# Side-chain requirements of a minibinder against a nucleoside phosphorylase

A binder that covers exposed β-strands must compensate for the water it displaces from polar groups while also fitting the nonpolar side chains among them. The site considered here, on the pyrimidine/purine nucleoside phosphorylase of Geotalea uraniireducens, poses this problem with a mixture of amide, acidic and aromatic residues.

Target sequence: MSEFKNVTIIREANVYFNGGVTSRTIIFDSGCKKTLGVMMPGDYEFNTGSAELMEILSGDLDVLLPGADSWQTIKGGESFDVPANAAFKLKVKSLTDYCCSFLD

Starting minibinder, 83 residues: SKEERVKELLVKLKFLIKELRKMLASDEPIDKDDGNALIVDLLNTAEEIKKNVKDKELKRRLKRLEKRFRKGNKEYHDRFGGF

The two are predicted to dock like this:
């Protein structure tokens, strides 16, 4: 079990791909931001502003990072980093629960 | 030729940066899927140029354009959040 205490939650959801990917933004007292989200199975392409740490709480996906020659499989309990100002691809194979941390 | 392809992609990159600026200058609500698609196209275009560019002048043009769109990309993410 994990939890965030004493945070500000942005009430409006972030919605992508007609609901295929959804999240809520969490703001900590430090000013740091994370999102908590869910991804339905599907193929997605996203971009970053800041570098991101993607923690997969549960699920099963393949990620293709910028410059990578091959897809990397990520399962629940694992994580991956995405560089700032980068596009990356996801093949979400099962319903995925994630936490995204913005680094910078 | 590869050099001609790179020059075409530089023109496309300039256009996409202008589209990002228009989006940011508008008071209208932004569709996050439209914003994501535009920025993805921008980043993928820049990456393709980077992989193929050899001429020093064209490399300098890419670097200048990258500075411009990174500023716009930061503004976009500050206003609309990310993933």

All structures and effects described here are computed predictions, and none is confirmed by experiment. The binder meets the site through helix 2, helix 3 and its C-terminal loop. Each design is made from and compared with the baseline, the best sequence up to that point. Target residues are labelled as such, and all others belong to the binder.

## The two contacting helices

N36T, in helix 2, is expected to reduce affinity. Asn36 hydrogen-bonds to the backbone of target Glu45 and Asn47 and to the latter's side chain. Threonine keeps only the contact with target Phe46, probably because its hydroxyl cannot reproduce the reach and bonding pattern of the amide.

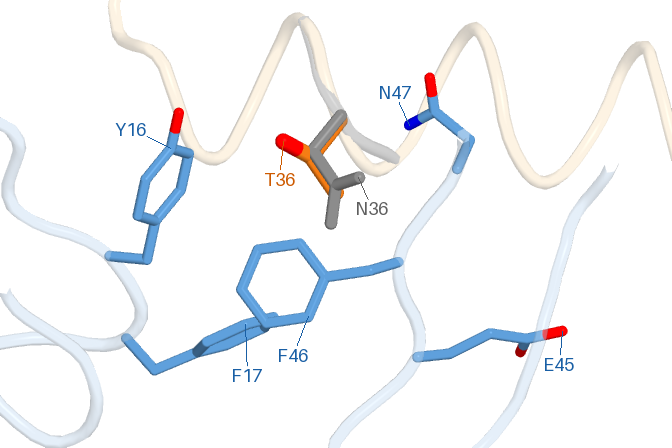
N36T near target Glu45, Phe46 and Asn47, with the old side chain in gray, the new one in orange and target residues in blue. In every panel, a dashed line is a polar contact in that particular model; the discussion ignores those that don't recur across predictions.

With D33L/V40T/N73H, spanning both helices, the modelled interface deteriorates sharply. Leu33 cannot form the hydrogen bond that aspartate makes to the backbone of target Phe17, and it leaves target Tyr16. Thr40 trades contact with target Phe46 for a hydrogen bond to target Asn47, to which His73 also bonds. The loss cannot be assigned to any one substitution.

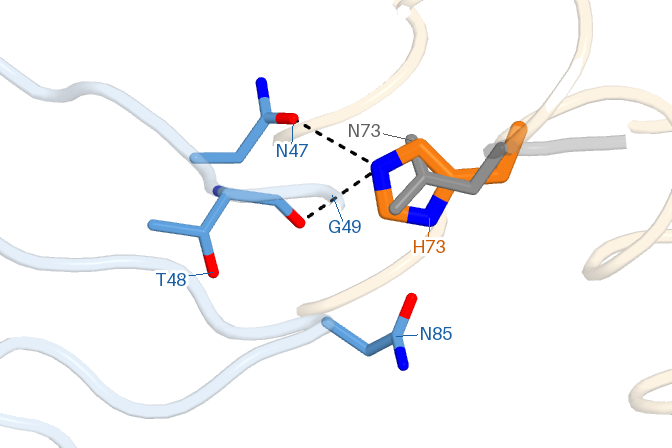
N73H beside target Asn47, Thr48 and Asn85.

The predicted effect of N44K, in helix 2, is essentially neutral. A hydrogen bond to target Glu45 becomes a salt bridge, but the new positive charge lies close to target Lys89, which may cancel the benefit. The starting sequence remains the baseline.

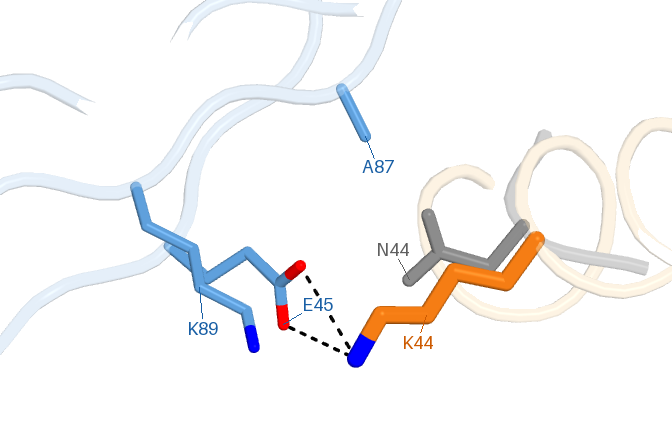
N44K with target Glu45, Ala87 and Lys89.

R70L, in helix 3, is expected to enhance affinity slightly. Both arginine and leucine rest against target Asn85, so the contacts offer no clear explanation, although a less flexible side chain may cost less to immobilize. This design becomes the baseline.

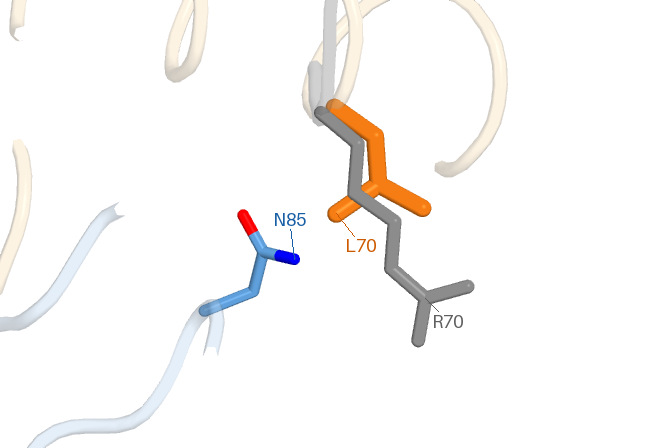
R70L next to target Asn85.

For N36Y, the predicted effect is strongly negative. Tyrosine still touches target Tyr16 and Phe46 but makes none of the asparagine's hydrogen bonds to target Glu45 and Asn47. That both a small and a large replacement lose these bonds and fare worse suggests that the amide itself matters.

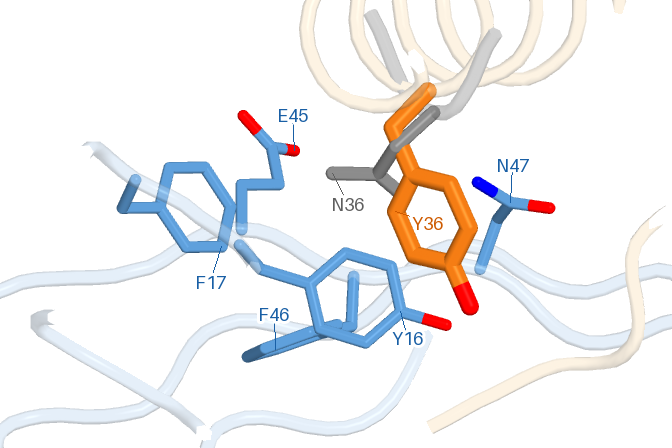
N36Y among target Tyr16, Glu45, Phe46 and Asn47.

## The C-terminal pocket

F83P changes the binder's last residue, and the modelled interface deteriorates markedly. Phe83 sits in a pocket formed by target Tyr16, Phe46, Met54, Phe88 and Tyr98, with its backbone hydrogen-bonded to target Ser23 and Tyr98. Proline loses contact with target Tyr16 and Phe88, and its backbone bonds to target Thr35 instead. Its constrained ring probably misplaces the terminus.

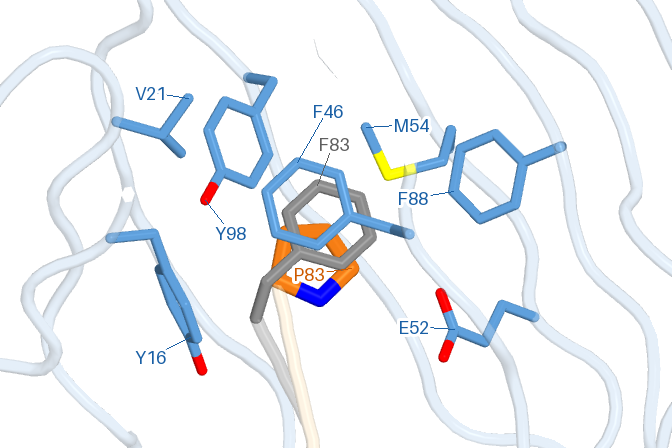
F83P surrounded by target Tyr16, Phe46, Met54, Phe88 and Tyr98.

F83I leaves predicted affinity about the same, and Phe83 is retained. Isoleucine also gives up target Tyr16 and Phe88, but it reaches target Cys100 and preserves the backbone bonds to target Ser23 and Tyr98. The comparison with proline suggests that backbone placement matters more here than aromaticity.

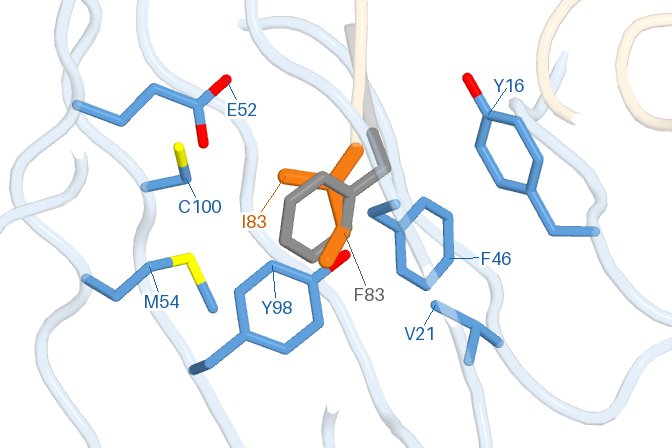
F83I with target Phe46, Met54, Tyr98 and Cys100.

## Around target Asn47 and the adjoining pocket

I39T/L43A/N73K, across both helices, is expected to reduce affinity greatly. Thr39 hydrogen-bonds to target Asn47 where isoleucine packs against it. Ala43 only grazes the surface, whereas leucine covers target Asn85, Ala86 and Ala87. Lys73 exchanges a bond to target Asn85 for one to target Asn47, with which Asn36 loses its bonds. Reduced packing and a rearranged polar network may both contribute.

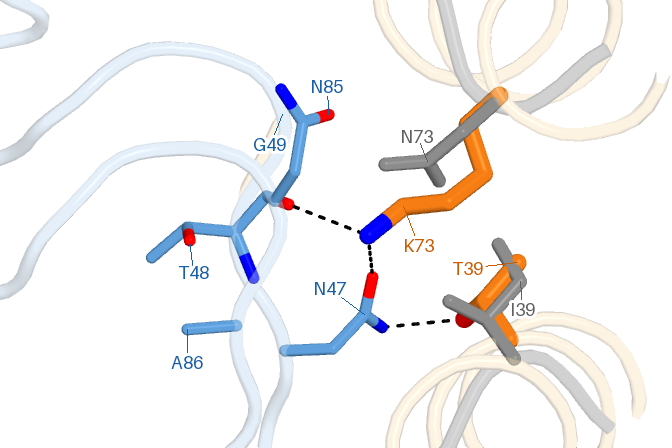
N73K and I39T around target Asn47, Thr48 and Asn85.

With V40N, in helix 2, the modelled interface improves. Valine lies against target Glu45 and Phe46; asparagine gives up the latter contact but hydrogen-bonds to the backbone of target Glu45 and to target Asn47. Satisfying these polar groups plausibly outweighs the lost packing. Asn40 joins Leu70 in the baseline.

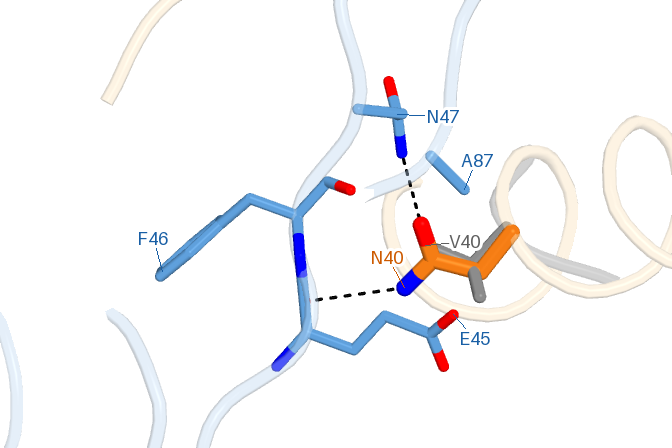
V40N beside target Glu45, Phe46 and Asn47.

The predicted effect of N40F/N44H/F83W is strongly negative. Phe40 replaces hydrogen bonds with packing, His44 scarcely reaches target Glu45, and Asn36 loses its bond to that residue's backbone. Trp83 keeps the pocket contacts, extends to target Met39 and Leu90, and hydrogen-bonds to target Glu52. The visible losses lie along helix 2, although a cost from the larger tryptophan cannot be excluded.

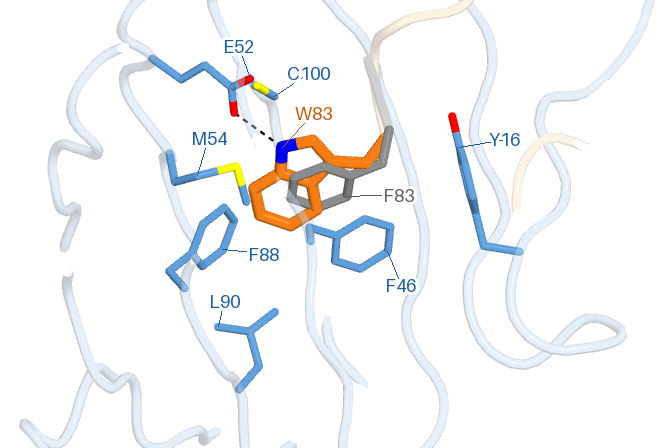
F83W among target Phe46, Glu52, Met54 and Leu90.

## The flanks at target Tyr16 and Gly49

K32F, in helix 2, is expected to reduce affinity. Phenylalanine keeps the lysine's contact with target Tyr16 and adds target Phe17. However, Asp33 loses its bond to the backbone of target Phe17, and both Asp33 and Asn36 leave target Tyr16. The ring appears to gain contact at its neighbours' expense.

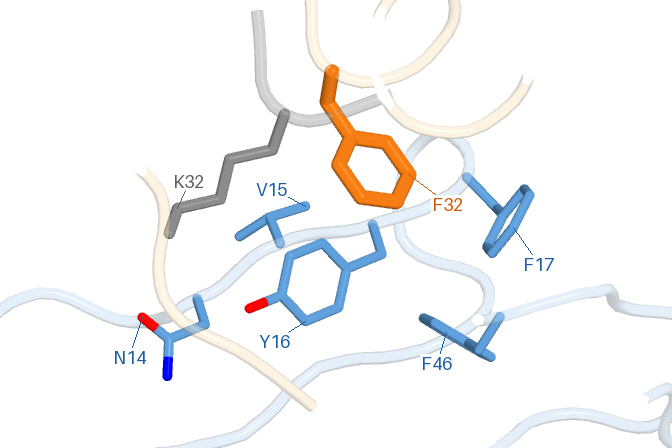
K32F near target Asn14, Tyr16 and Phe17.

With K32Y/I39T/H77Q, the modelled interface deteriorates severely. Tyr32 resembles Phe32 in touching target Tyr16 and Phe17, and Asp33 and Asn36 again lose the former. Thr39 swaps packing for a hydrogen bond to target Asn47. In helix 3, Gln77 keeps most of the histidine's contacts but lacks its bond to the backbone of target Gly49. The individual contributions remain unresolved.

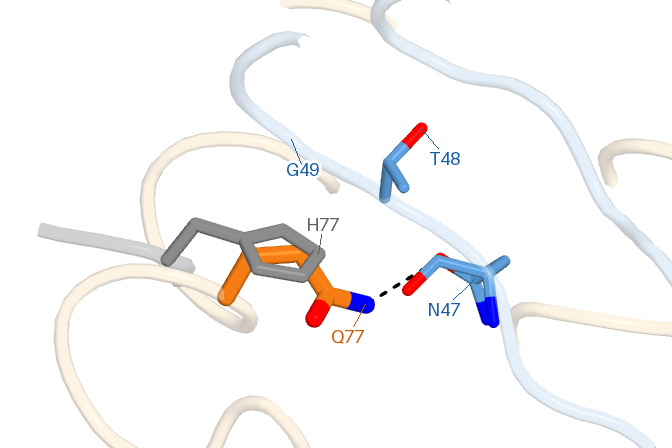
H77Q alongside target Asn47, Thr48 and Gly49.

## The pocket and the patch from target Asn85 to Ala87

N40V/L43V/F83H has a slightly positive predicted effect. Position 40 returns to valine, exchanging its hydrogen bonds for packing across target Glu45, Phe46 and Asn47. Val43 still covers target Ala86 and Ala87 but no longer reaches target Asn85. His83 keeps the backbone bonds to target Ser23 and Tyr98 and adds a side-chain bond to target Glu52. A compact polar ring may suit a nonpolar pocket that contains an acid, but its contribution is not isolated. All three substitutions enter the baseline.

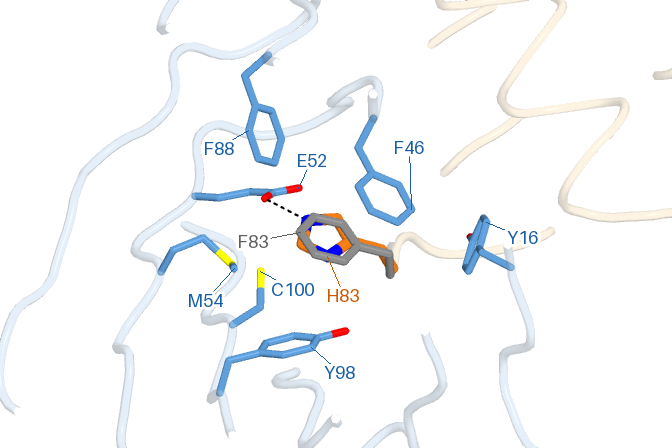
F83H with target Tyr16, Phe46, Glu52, Met54 and Tyr98.

V43A is expected to reduce affinity. Alanine still touches target Ala86 and Ala87, but Asn36 loses its hydrogen bonds to target Asn47, as in the earlier design containing Ala43. Some bulk here may help hold helix 2 in position.

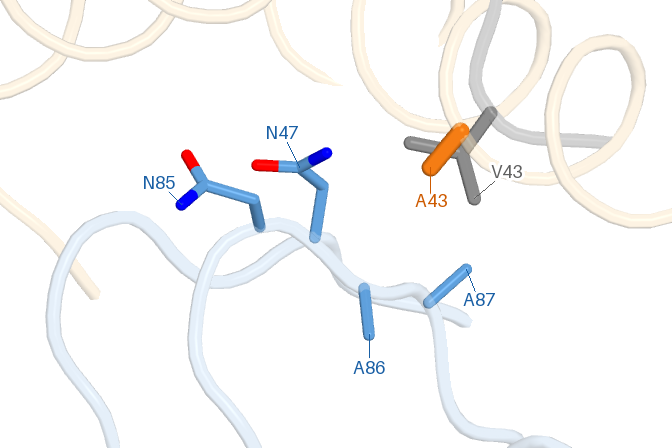
V43A near target Asn47, Ala86 and Ala87.

For V40F/N73Q/G82F, the predicted effect is strongly negative. The complex cannot be modelled reliably, so no new contacts are available to explain it. The design enlarges a valine lying against the target, lengthens an amide bonded to target Thr48 and Asn85, and replaces the flexible glycine before His83; any of these could disturb the fit.

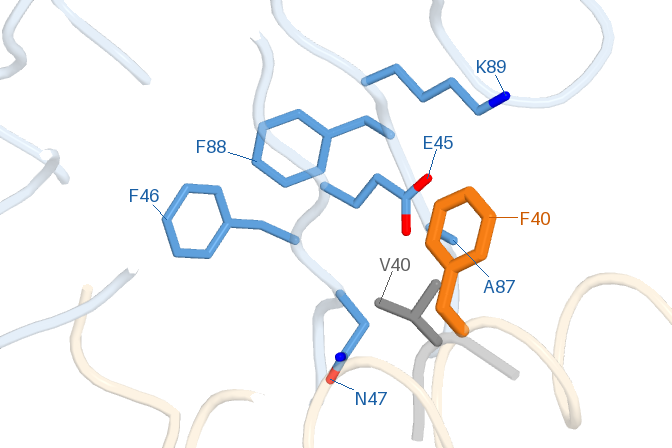
V40F with target Glu45, Phe46, Asn47 and Ala87.

L70T leaves the modelled interface about as favorable as before and is not adopted. Threonine only brushes target Asn85, which suggests that the leucine's packing there contributes little.

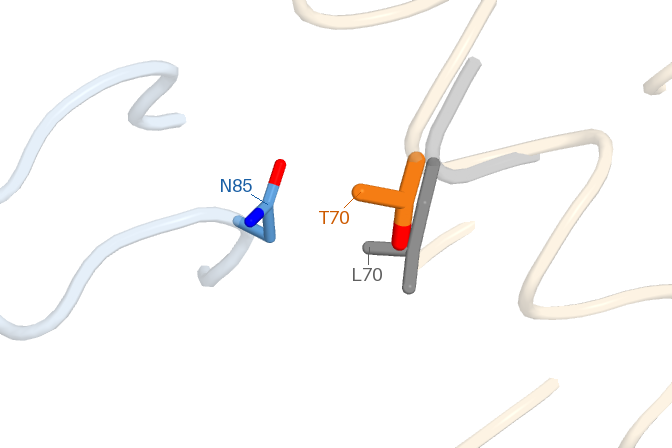
L70T next to target Asn85.

## The interface as a whole

The best design overall carries L43V/R70L/F83H, with the original valine at position 40. Its predicted affinity is far better than that of the starting sequence.

Final sequence: SKEERVKELLVKLKFLIKELRKMLASDEPIDKDDGNALIVDLVNTAEEIKKNVKDKELKRRLKRLEKRFLKGNKEYHDRFGGH

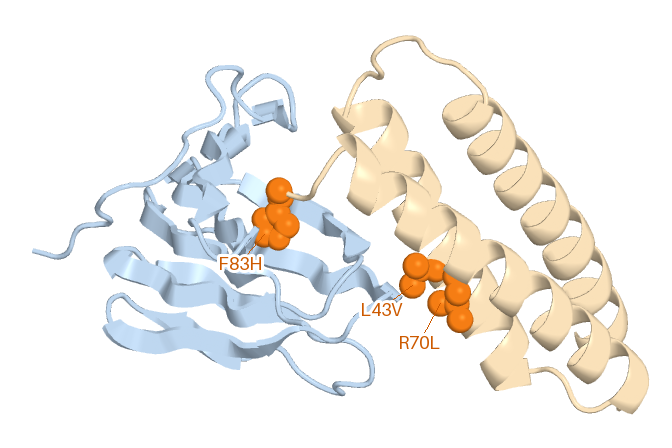
The final complex, with the target in pale blue, the binder in pale orange and the side chains that differ from the start as orange spheres.

The predictions favor a polar network around target Glu45 and Asn47, with asparagine at binder position 36 as its best-supported member. They also favor a residue at position 83 that occupies the pocket while its backbone bonds to target Ser23 and Tyr98. Phenylalanine and isoleucine serve about equally, and the best design uses histidine.

Position 43 prefers a branched aliphatic side chain to alanine. At position 40, asparagine outperforms valine as a single substitution, although valine appears in the best combination. Lys32 is preferred to phenylalanine, while positions 44 and 70 are comparatively tolerant. Asp33, Ile39, Asn73, His77 and Gly82 are reasonable to keep, though they are changed only in combinations.

The changes to avoid, on these predictions, are removal of the amide at position 36, proline at 83, alanine at 43, and aromatic rings at 32 and possibly 40. Added contact tends not to help when it comes at the cost of hydrogen bonds to the target's backbone.